Designing a nanobody against Yersinia FliS

The starting design was a nanobody whose three CDR loops sat against a helical face of FliS, a flagellar export chaperone from Yersinia. Every structure and every effect on binding described here was computed, not measured.

FliS sequence: MYNDISQVPYGEIDTISQIVAASPKQLMLTLFSHLTDELIKAKGHIINQRYIHKARSINKCIDILNVMTSSLNFDGDSELATMFSKIYDYCVYRLYDASAKLSVDLITEVETVLQPLHLAWYEIREE

Starting nanobody: QVQLVESGGGLVQAGGSLRLSCAASGITVSDYDMAWYRQDPGKQRALVARIVVVDVTIYDDSVKGRFTISRDNAKNTVHLQMNSLKPEDTAVYYCNAEDIKTKVEYWGQGTQVTVSS

This is the structural model for those sequences.
């Protein structure tokens, strides 16, 4: 129940304000780190039947994925950006599904889908 | 009318290989998350492998490195290549199609895989 507008969760805004990045690579790696942490929290909340906390963690995951999507640059490598956009979108829908089903396994699937992208950002060289 | 028809099951010796096929009609396999599930008597169906609509593959830990899921868009078919089979792989295997956005699911009738020692 919301008693004060200043206490309304600003998931996307709150997540962004915690991220300080000097480069696109640093931004993405920081976002992946926060996303990984929140995915782990969401699984723990499901296991321990803390469903209000689970909803908060899932919403933070979705907010992070939306920031990652909006950070994509389609002007340069549009084929790669399109593929990342599709994968992030898939993860958002699967997280809604995992939340509705209270499924740790579906959250683990989201982690599996994201792992190659996370590794790809580690391999990007900044010149 | 949507139909998923599994084939390729059967009896095989441990260490052998099988290739399961799922022929789809009424849907286009490239528009769906396609999966193989297995069912043991008295248990719920368990995910074996999934190929999501963006072609990322997901495997149960027990089959990683031995099973490969693939999509053949030209034939509107999904396959499960099952190598290094073990007696523990004995189960009924089902093809599944899911539209993640609408949550609509379709199931095949299943194909028996039996792995003997």
């Amino acid at each position: 129940m919301y008693n004060d507008i200043s206490q309304v969760p600003y998931g996307e805004i709150d997540t962004i304000s915690q991220i300080v990045a000097a480069s696109p690579k640093q931004l993405m790696l920081t976002l992946f780190s926060h996303l990984t942490d929140e995915l782990i929290k969401a699984k723990g909340h499901i296991i321990n039947q803390r469903y209000i906390h689970k909803a908060r963690s899932i919403n933070k995951c979705i907010d992070i994925l939306n920031v990652m999507t909006s950070s994509l640059n389609f002007d340069g490598d549009s084929e790669l950006a399109t593929m990342f956009s599709k994968i992030y979108d898939y993860c958002v829908y699967r997280l809604y599904d995992a939340s509705a089903k209270l499924s740790v396994d579906l959250i683990t699937e989201v982690e599996t889908v994201l792992q190659p992208l996370h590794l790809a950002w580690y391999e990007i060289r900044e010149e | 009318q949507v139909q998923l028809v599994e084939s390729g099951g059967g009896l095989v010796q441990a260490g052998g290989s099988l290739r399961l096929s799922c022929a789809a009609s009424g849907i286009t396999v490239s528009d769906y998350d396609m999966a193989w599930y297995r069912q043991d008597p008295g248990k719920q169906r368990a995910l074996v492998a999934r190929i999501v609509v963006v072609d990322v593959t997901i495997y149960d830990d027990s089959v990683k490195g031995r099973f490969t899921i693939s999509r053949d868009n030209a034939k509107n078919t999904v396959h499960l290549q099952m190598n290094s089979l073990k007696p523990e792989d004995t189960a009924v295997y089902y093809c599944n199609a899911e539209d993640i956005k609408t949550k609509v699911e379709y199931w095949g009738q299943g194909t028996q895989v039996t792995v003997s020692s």

Numbering ran sequentially along each chain rather than by an antibody scheme. The nanobody's Asp33, Val52 and Ile100 gathered around FliS Tyr90, while its Val54, Val56 and Ile58 rested on FliS Ile87, Val113 and Glu109, respectively. Salt bridges ran from the nanobody to FliS: Asp33 and Glu98 to Arg94, Arg50 to Glu109, Lys101 to Asp89, and Lys103 to Asp97. Each round mutated the parent sequence, meaning the best nanobody so far, and was judged against it.

Round 1 made D33N and V52F, and predicted binding moved downward. Asn33 lost the salt bridge to FliS Arg94, and Phe52 left FliS Tyr90 for Glu109, Thr112 and Val113. The nanobody shifted, and its Arg50 and Ile58 came away from FliS Glu109. The phenyl ring may have been too large for the space valine had filled.

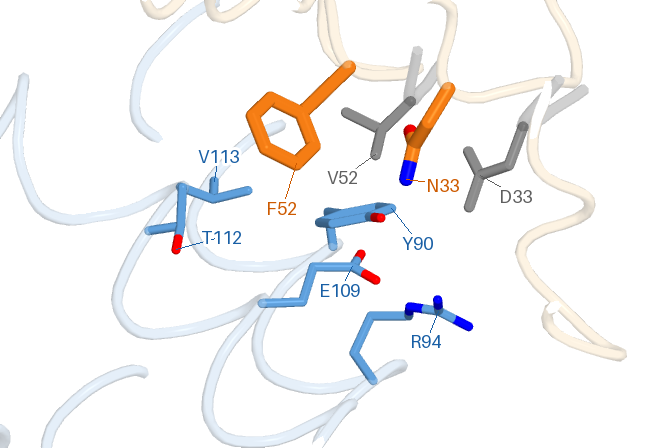
V52F and D33N near FliS Tyr90, Arg94, Glu109, Thr112 and Val113, with old side chains gray, new ones orange and target residues blue. In every panel, a dashed line is a polar contact in that particular model; some don't hold up in repeat predictions, and the text doesn't count them.

With V52I and K103G in place in round 2, predicted binding was far weaker than for the parent sequence. The variant could not be placed reliably, so its contacts were unknown. Glycine could not have kept the lysine's salt bridge to FliS Asp97, and isoleucine may have crowded FliS Tyr90.

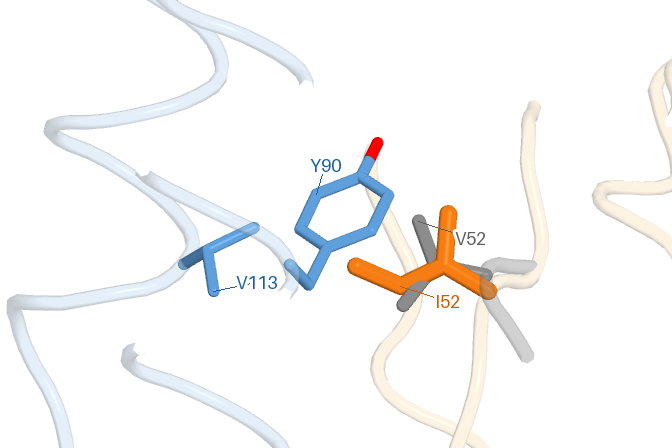
V52I laid onto the parent's pose, beside FliS Tyr90 and Val113.

Round 3, R50V with E98Q, was a large predicted setback. No dependable model of the complex emerged. The mutations removed the charges that had paired with FliS Glu109 and Arg94, a plausible cost, though their shares could not be separated.

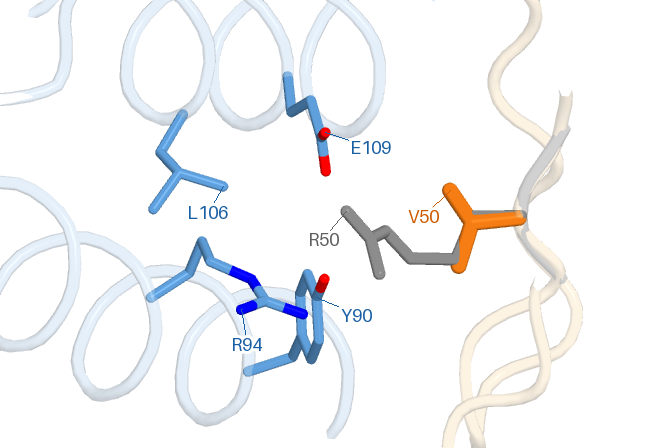
R50V laid onto the parent's pose, near FliS Tyr90, Arg94, Leu106 and Glu109.

Once D33E and R50K were made in round 4, the modelled interaction was undermined. Both side chains kept their charges and salt bridges, but the longer Glu33 also approached the negative FliS Glu109. That repulsion may explain why such conservative swaps carried a cost.

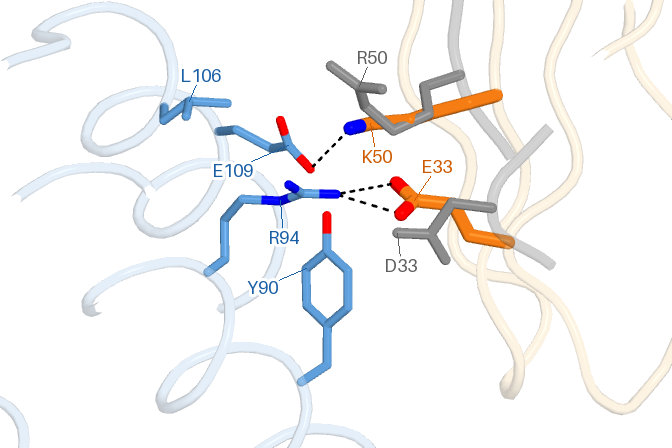
R50K and D33E with FliS Tyr90, Arg94, Leu106 and Glu109.

Round 5 made R50S and I100V, and predicted binding moved in neither direction, so the parent sequence stayed. Ser50 gave up the salt bridge to FliS Glu109 but also removed a positive charge from beside FliS Arg94. Val100 no longer reached FliS Asp97, while the nanobody's Val53 settled against FliS Lys86 and Ile87. Gains and losses perhaps cancelled.

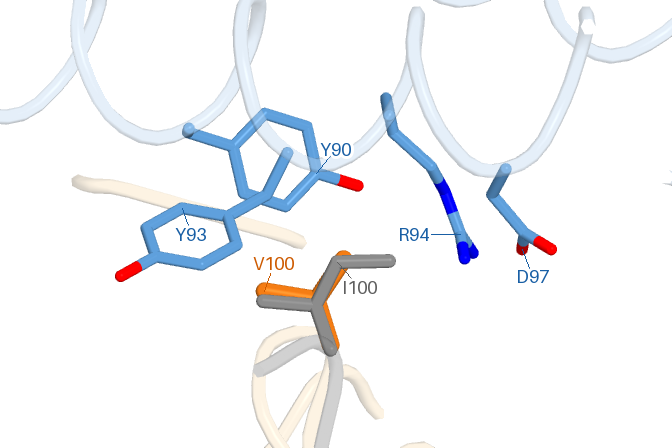
I100V with FliS Tyr90, Tyr93, Arg94 and Asp97.

With D33G and V54I in place in round 6, computed binding was weaker. Ile54 kept its contact with FliS Ile87 and extended to Met83, but Gly33 had no side chain to offer FliS Tyr90 or Arg94. The added hydrophobic contact apparently did not cover that loss.

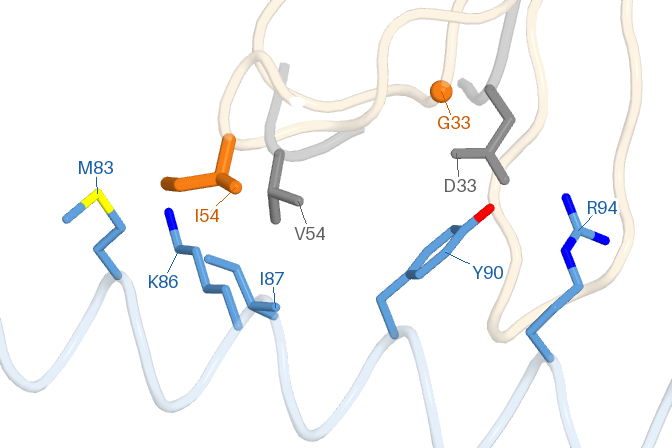
V54I and D33G with FliS Met83, Ile87, Tyr90 and Arg94.

Round 7, D33N with V56T, was a large predicted improvement and became the parent sequence. Asn33 traded the salt bridge to FliS Arg94 for a hydrogen bond to Tyr90, and Thr56 touched FliS Thr112 as well as Val113. The nanobody's Val53 met FliS Lys86, Ile87 and Tyr90, although its Ile100 left FliS Tyr93. A neutral amide may suit a spot near both positive and negative target residues, but neither mutation was tested alone. The contrast with round 1 showed how much the outcome with D33N depended on its partner.

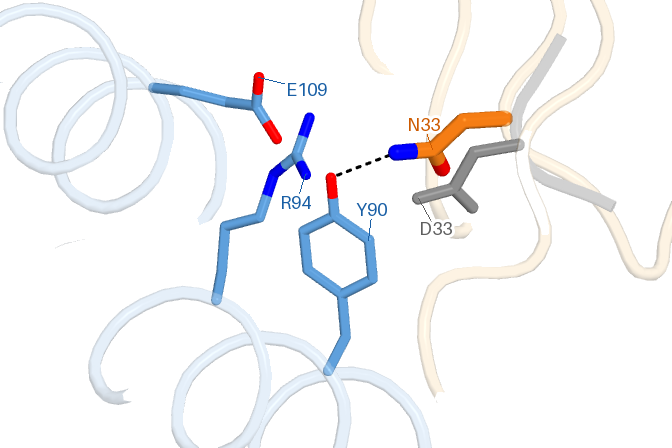
D33N with FliS Tyr90, Arg94 and Glu109.

Once S30A and I100F were made in round 8, the modelled interaction was strengthened, and both were carried forward. Where Ile100 had lain against FliS Tyr90 and Arg94, Phe100 lay against Tyr90 and Tyr93, bringing aromatic rings together. The nanobody's Val54 also reached FliS Tyr90, while its Val53 left FliS Lys86 and Ile87. Position 30 had no lasting contact before or after, making the ring the likelier, though unproven, cause.

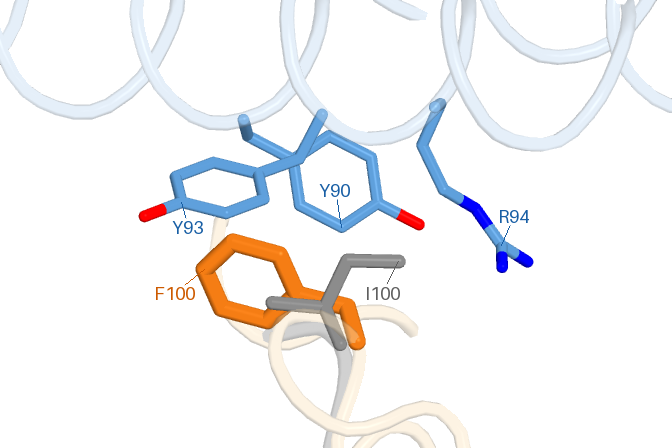
I100F with FliS Tyr90, Tyr93 and Arg94.

Round 9 made T56I and K103S, and predicted binding moved sharply downward. Ile56 kept FliS Val113 but lost Thr112, and the nanobody's Val54 slipped off FliS Tyr90. Ser103 made a hydrogen bond to FliS Asp97, probably a poor substitute for the lysine's salt bridge and packing.

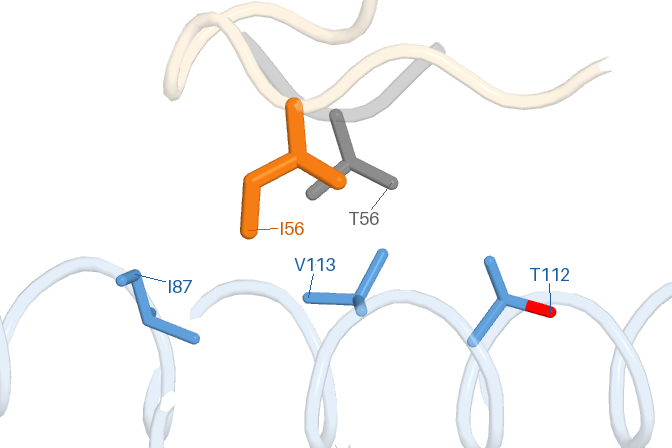
T56I with FliS Ile87, Thr112 and Val113.

With I58V and F100N in place in round 10, predicted binding was far weaker. Val58 still rested on FliS Glu109, but the small, polar Asn100 kept only FliS Tyr90 and lost Tyr93. The loosening seemed to spread: the nanobody's Asn33 lost its hydrogen bond, its Val53 left FliS Tyr90, and its Thr56 left FliS Thr112.

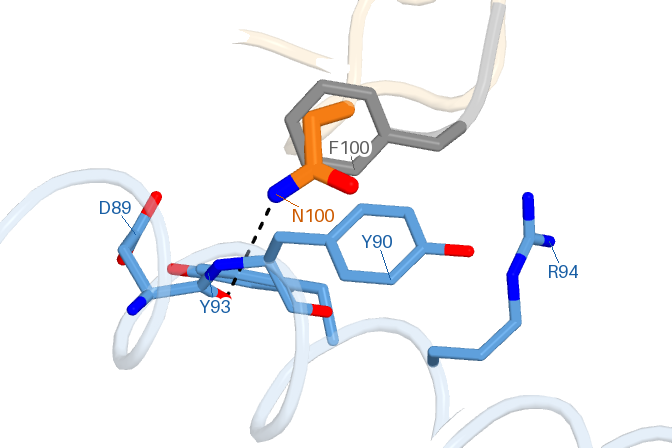
F100N with FliS Asp89, Tyr90, Tyr93 and Arg94.

Round 11, T56I with F100I, was a predicted setback. Ile56 exchanged FliS Thr112 for Ile87, and Ile100 exchanged FliS Tyr93 for Arg94. The nanobody's Val54 moved from FliS Tyr90 to Met83, and its Val53 regained FliS Lys86 and Ile87. Packing on that part of the helix seemed worth less than the contacts surrendered.

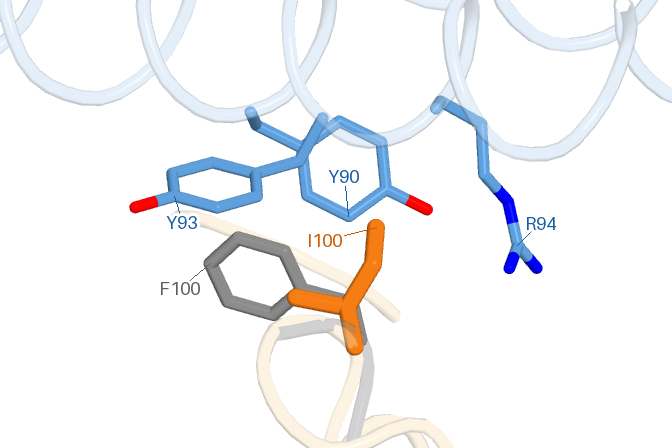
F100I with FliS Tyr90, Tyr93 and Arg94.

Once R50Y and V52I were made in round 12, the modelled interaction was badly undermined. Tyr50 formed a hydrogen bond to FliS Arg94, but the salt bridge to Glu109 was gone. Ile52 stayed on FliS Tyr90, while the nanobody's Val54 moved from that ring to FliS Lys86, possibly displaced by the added bulk.

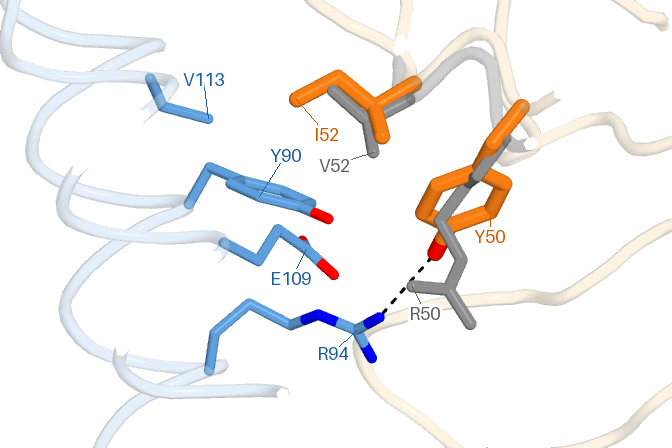
R50Y and V52I with FliS Tyr90, Arg94, Glu109 and Val113.

Round 13 made R50E and F100L, and computed binding fell steeply. Glu50 put a negative charge beside FliS Glu109, turning an attraction into a likely repulsion. Leu100 still touched FliS Tyr90 and Tyr93 and added Arg94, so the charge reversal was the more evident fault, although losing the aromatic ring may also have mattered.

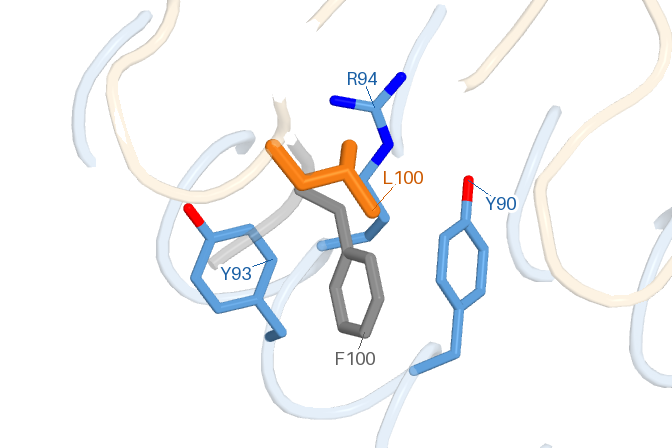
F100L with FliS Tyr90, Tyr93 and Arg94.

With I58P and F100T in place in round 14, predicted binding was far weaker than for the parent sequence. The complex was too uncertain for contacts to be read. Proline may have distorted the backbone facing FliS Glu109, and threonine was probably too short to span FliS Tyr90 and Tyr93.

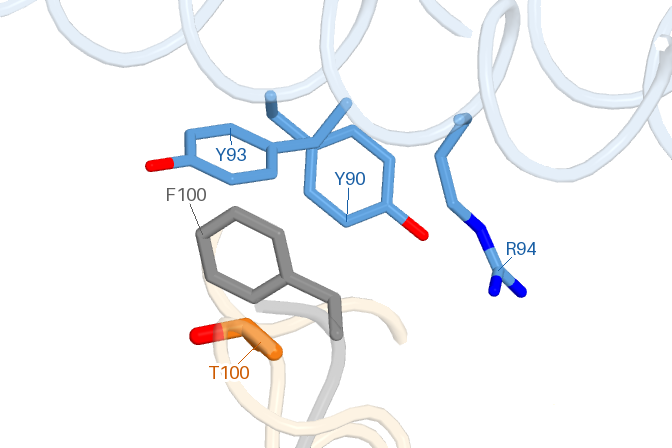
F100T laid onto the parent's pose, beside FliS Tyr90, Tyr93 and Arg94.

Round 15, N33D with V52A, was a large predicted setback. Asp33 kept the hydrogen bond to FliS Tyr90 and regained the salt bridge to Arg94, and the nanobody's Lys101 paired with FliS Asp89. However, Asp33 now sat near FliS Glu109, and the nanobody's Lys103 near FliS Arg94. These like charges, and the smaller surface Ala52 offered FliS Tyr90, may have outweighed the added bridges.

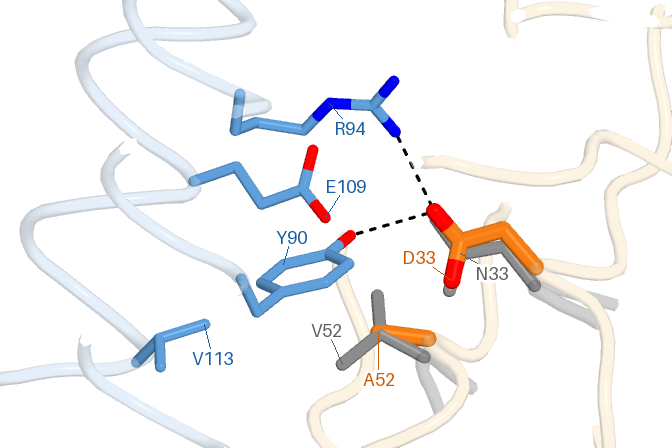
N33D and V52A with FliS Tyr90, Arg94, Glu109 and Val113.

Once V52Q was made on its own in round 16, the modelled interaction was severely undermined. Gln52 formed hydrogen bonds to FliS Tyr90 and Glu109, but the nanobody shifted. Its Ala30, Asp31 and Val53 engaged FliS Lys86, while its Asn33 lost both packing and hydrogen bonding with FliS Tyr90. The longer side chain apparently found polar partners at the expense of the surrounding fit.

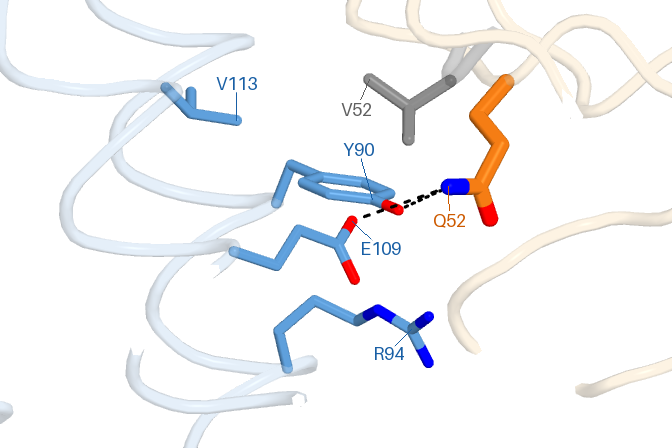
V52Q with FliS Tyr90, Arg94, Glu109 and Val113.

Round 17 made V52T alone, and predicted binding moved upward, so the mutation was kept. Thr52 lay against FliS Tyr90 as valine had, and the nanobody's Ile58 gained contact with FliS Thr112. Threonine keeps valine's branched shape while replacing a methyl with a hydroxyl, which may suit these partly polar surroundings, although no new hydrogen bond appeared to explain the gain.

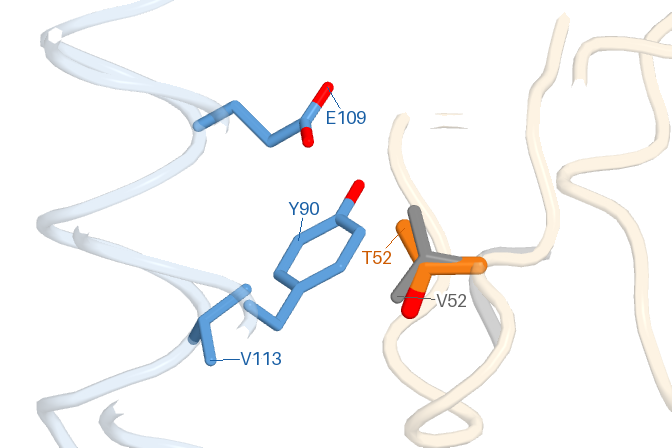
V52T with FliS Tyr90, Glu109 and Val113.

The best design came from round 17 and carried S30A, D33N, V52T, V56T and I100F. Its interface was modelled with confidence, and its predicted binding was far better than that of the starting design.

Final nanobody: QVQLVESGGGLVQAGGSLRLSCAASGITVADYNMAWYRQDPGKQRALVARITVVDTTIYDDSVKGRFTISRDNAKNTVHLQMNSLKPEDTAVYYCNAEDFKTKVEYWGQGTQVTVSS

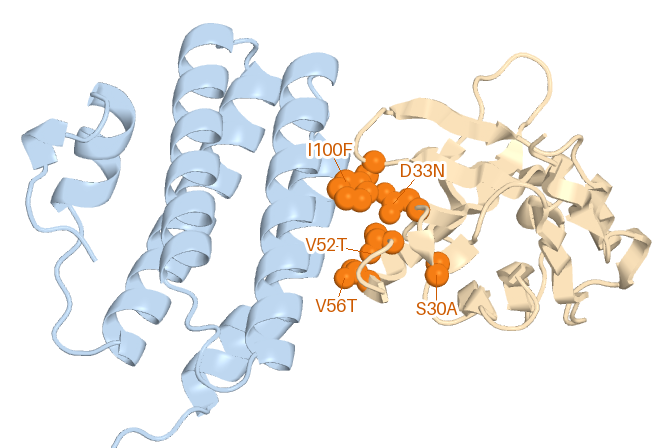
The final complex, with FliS pale blue, the nanobody pale orange and the side chains that differ from the start as orange spheres.

The predictions favored a binder built around FliS Tyr90, which the nanobody's Asn33, Thr52, Val53, Val54 and Phe100 all touched. The clearest preference was for a compact, branched side chain at position 52, where threonine beat valine and glutamine did far worse. Paired mutations, which gave less certain evidence, pointed to a neutral hydrogen-bonding amide at 33, threonine at 56 against FliS Thr112 and Val113, and an aromatic ring at 100 across FliS Tyr90 and Tyr93.

Around that core, the favored design kept Ile58 against FliS Glu109 and Thr112, along with salt bridges from its Arg50, Glu98 and Lys103 to FliS Glu109, Arg94 and Asp97, respectively, although serine at 50 was tolerated in one pairing. The predictions argued against acidic side chains near FliS Glu109, larger or much smaller residues at 52, small polar residues at 100, and accepting new contacts at the price of a looser fit around FliS Tyr90.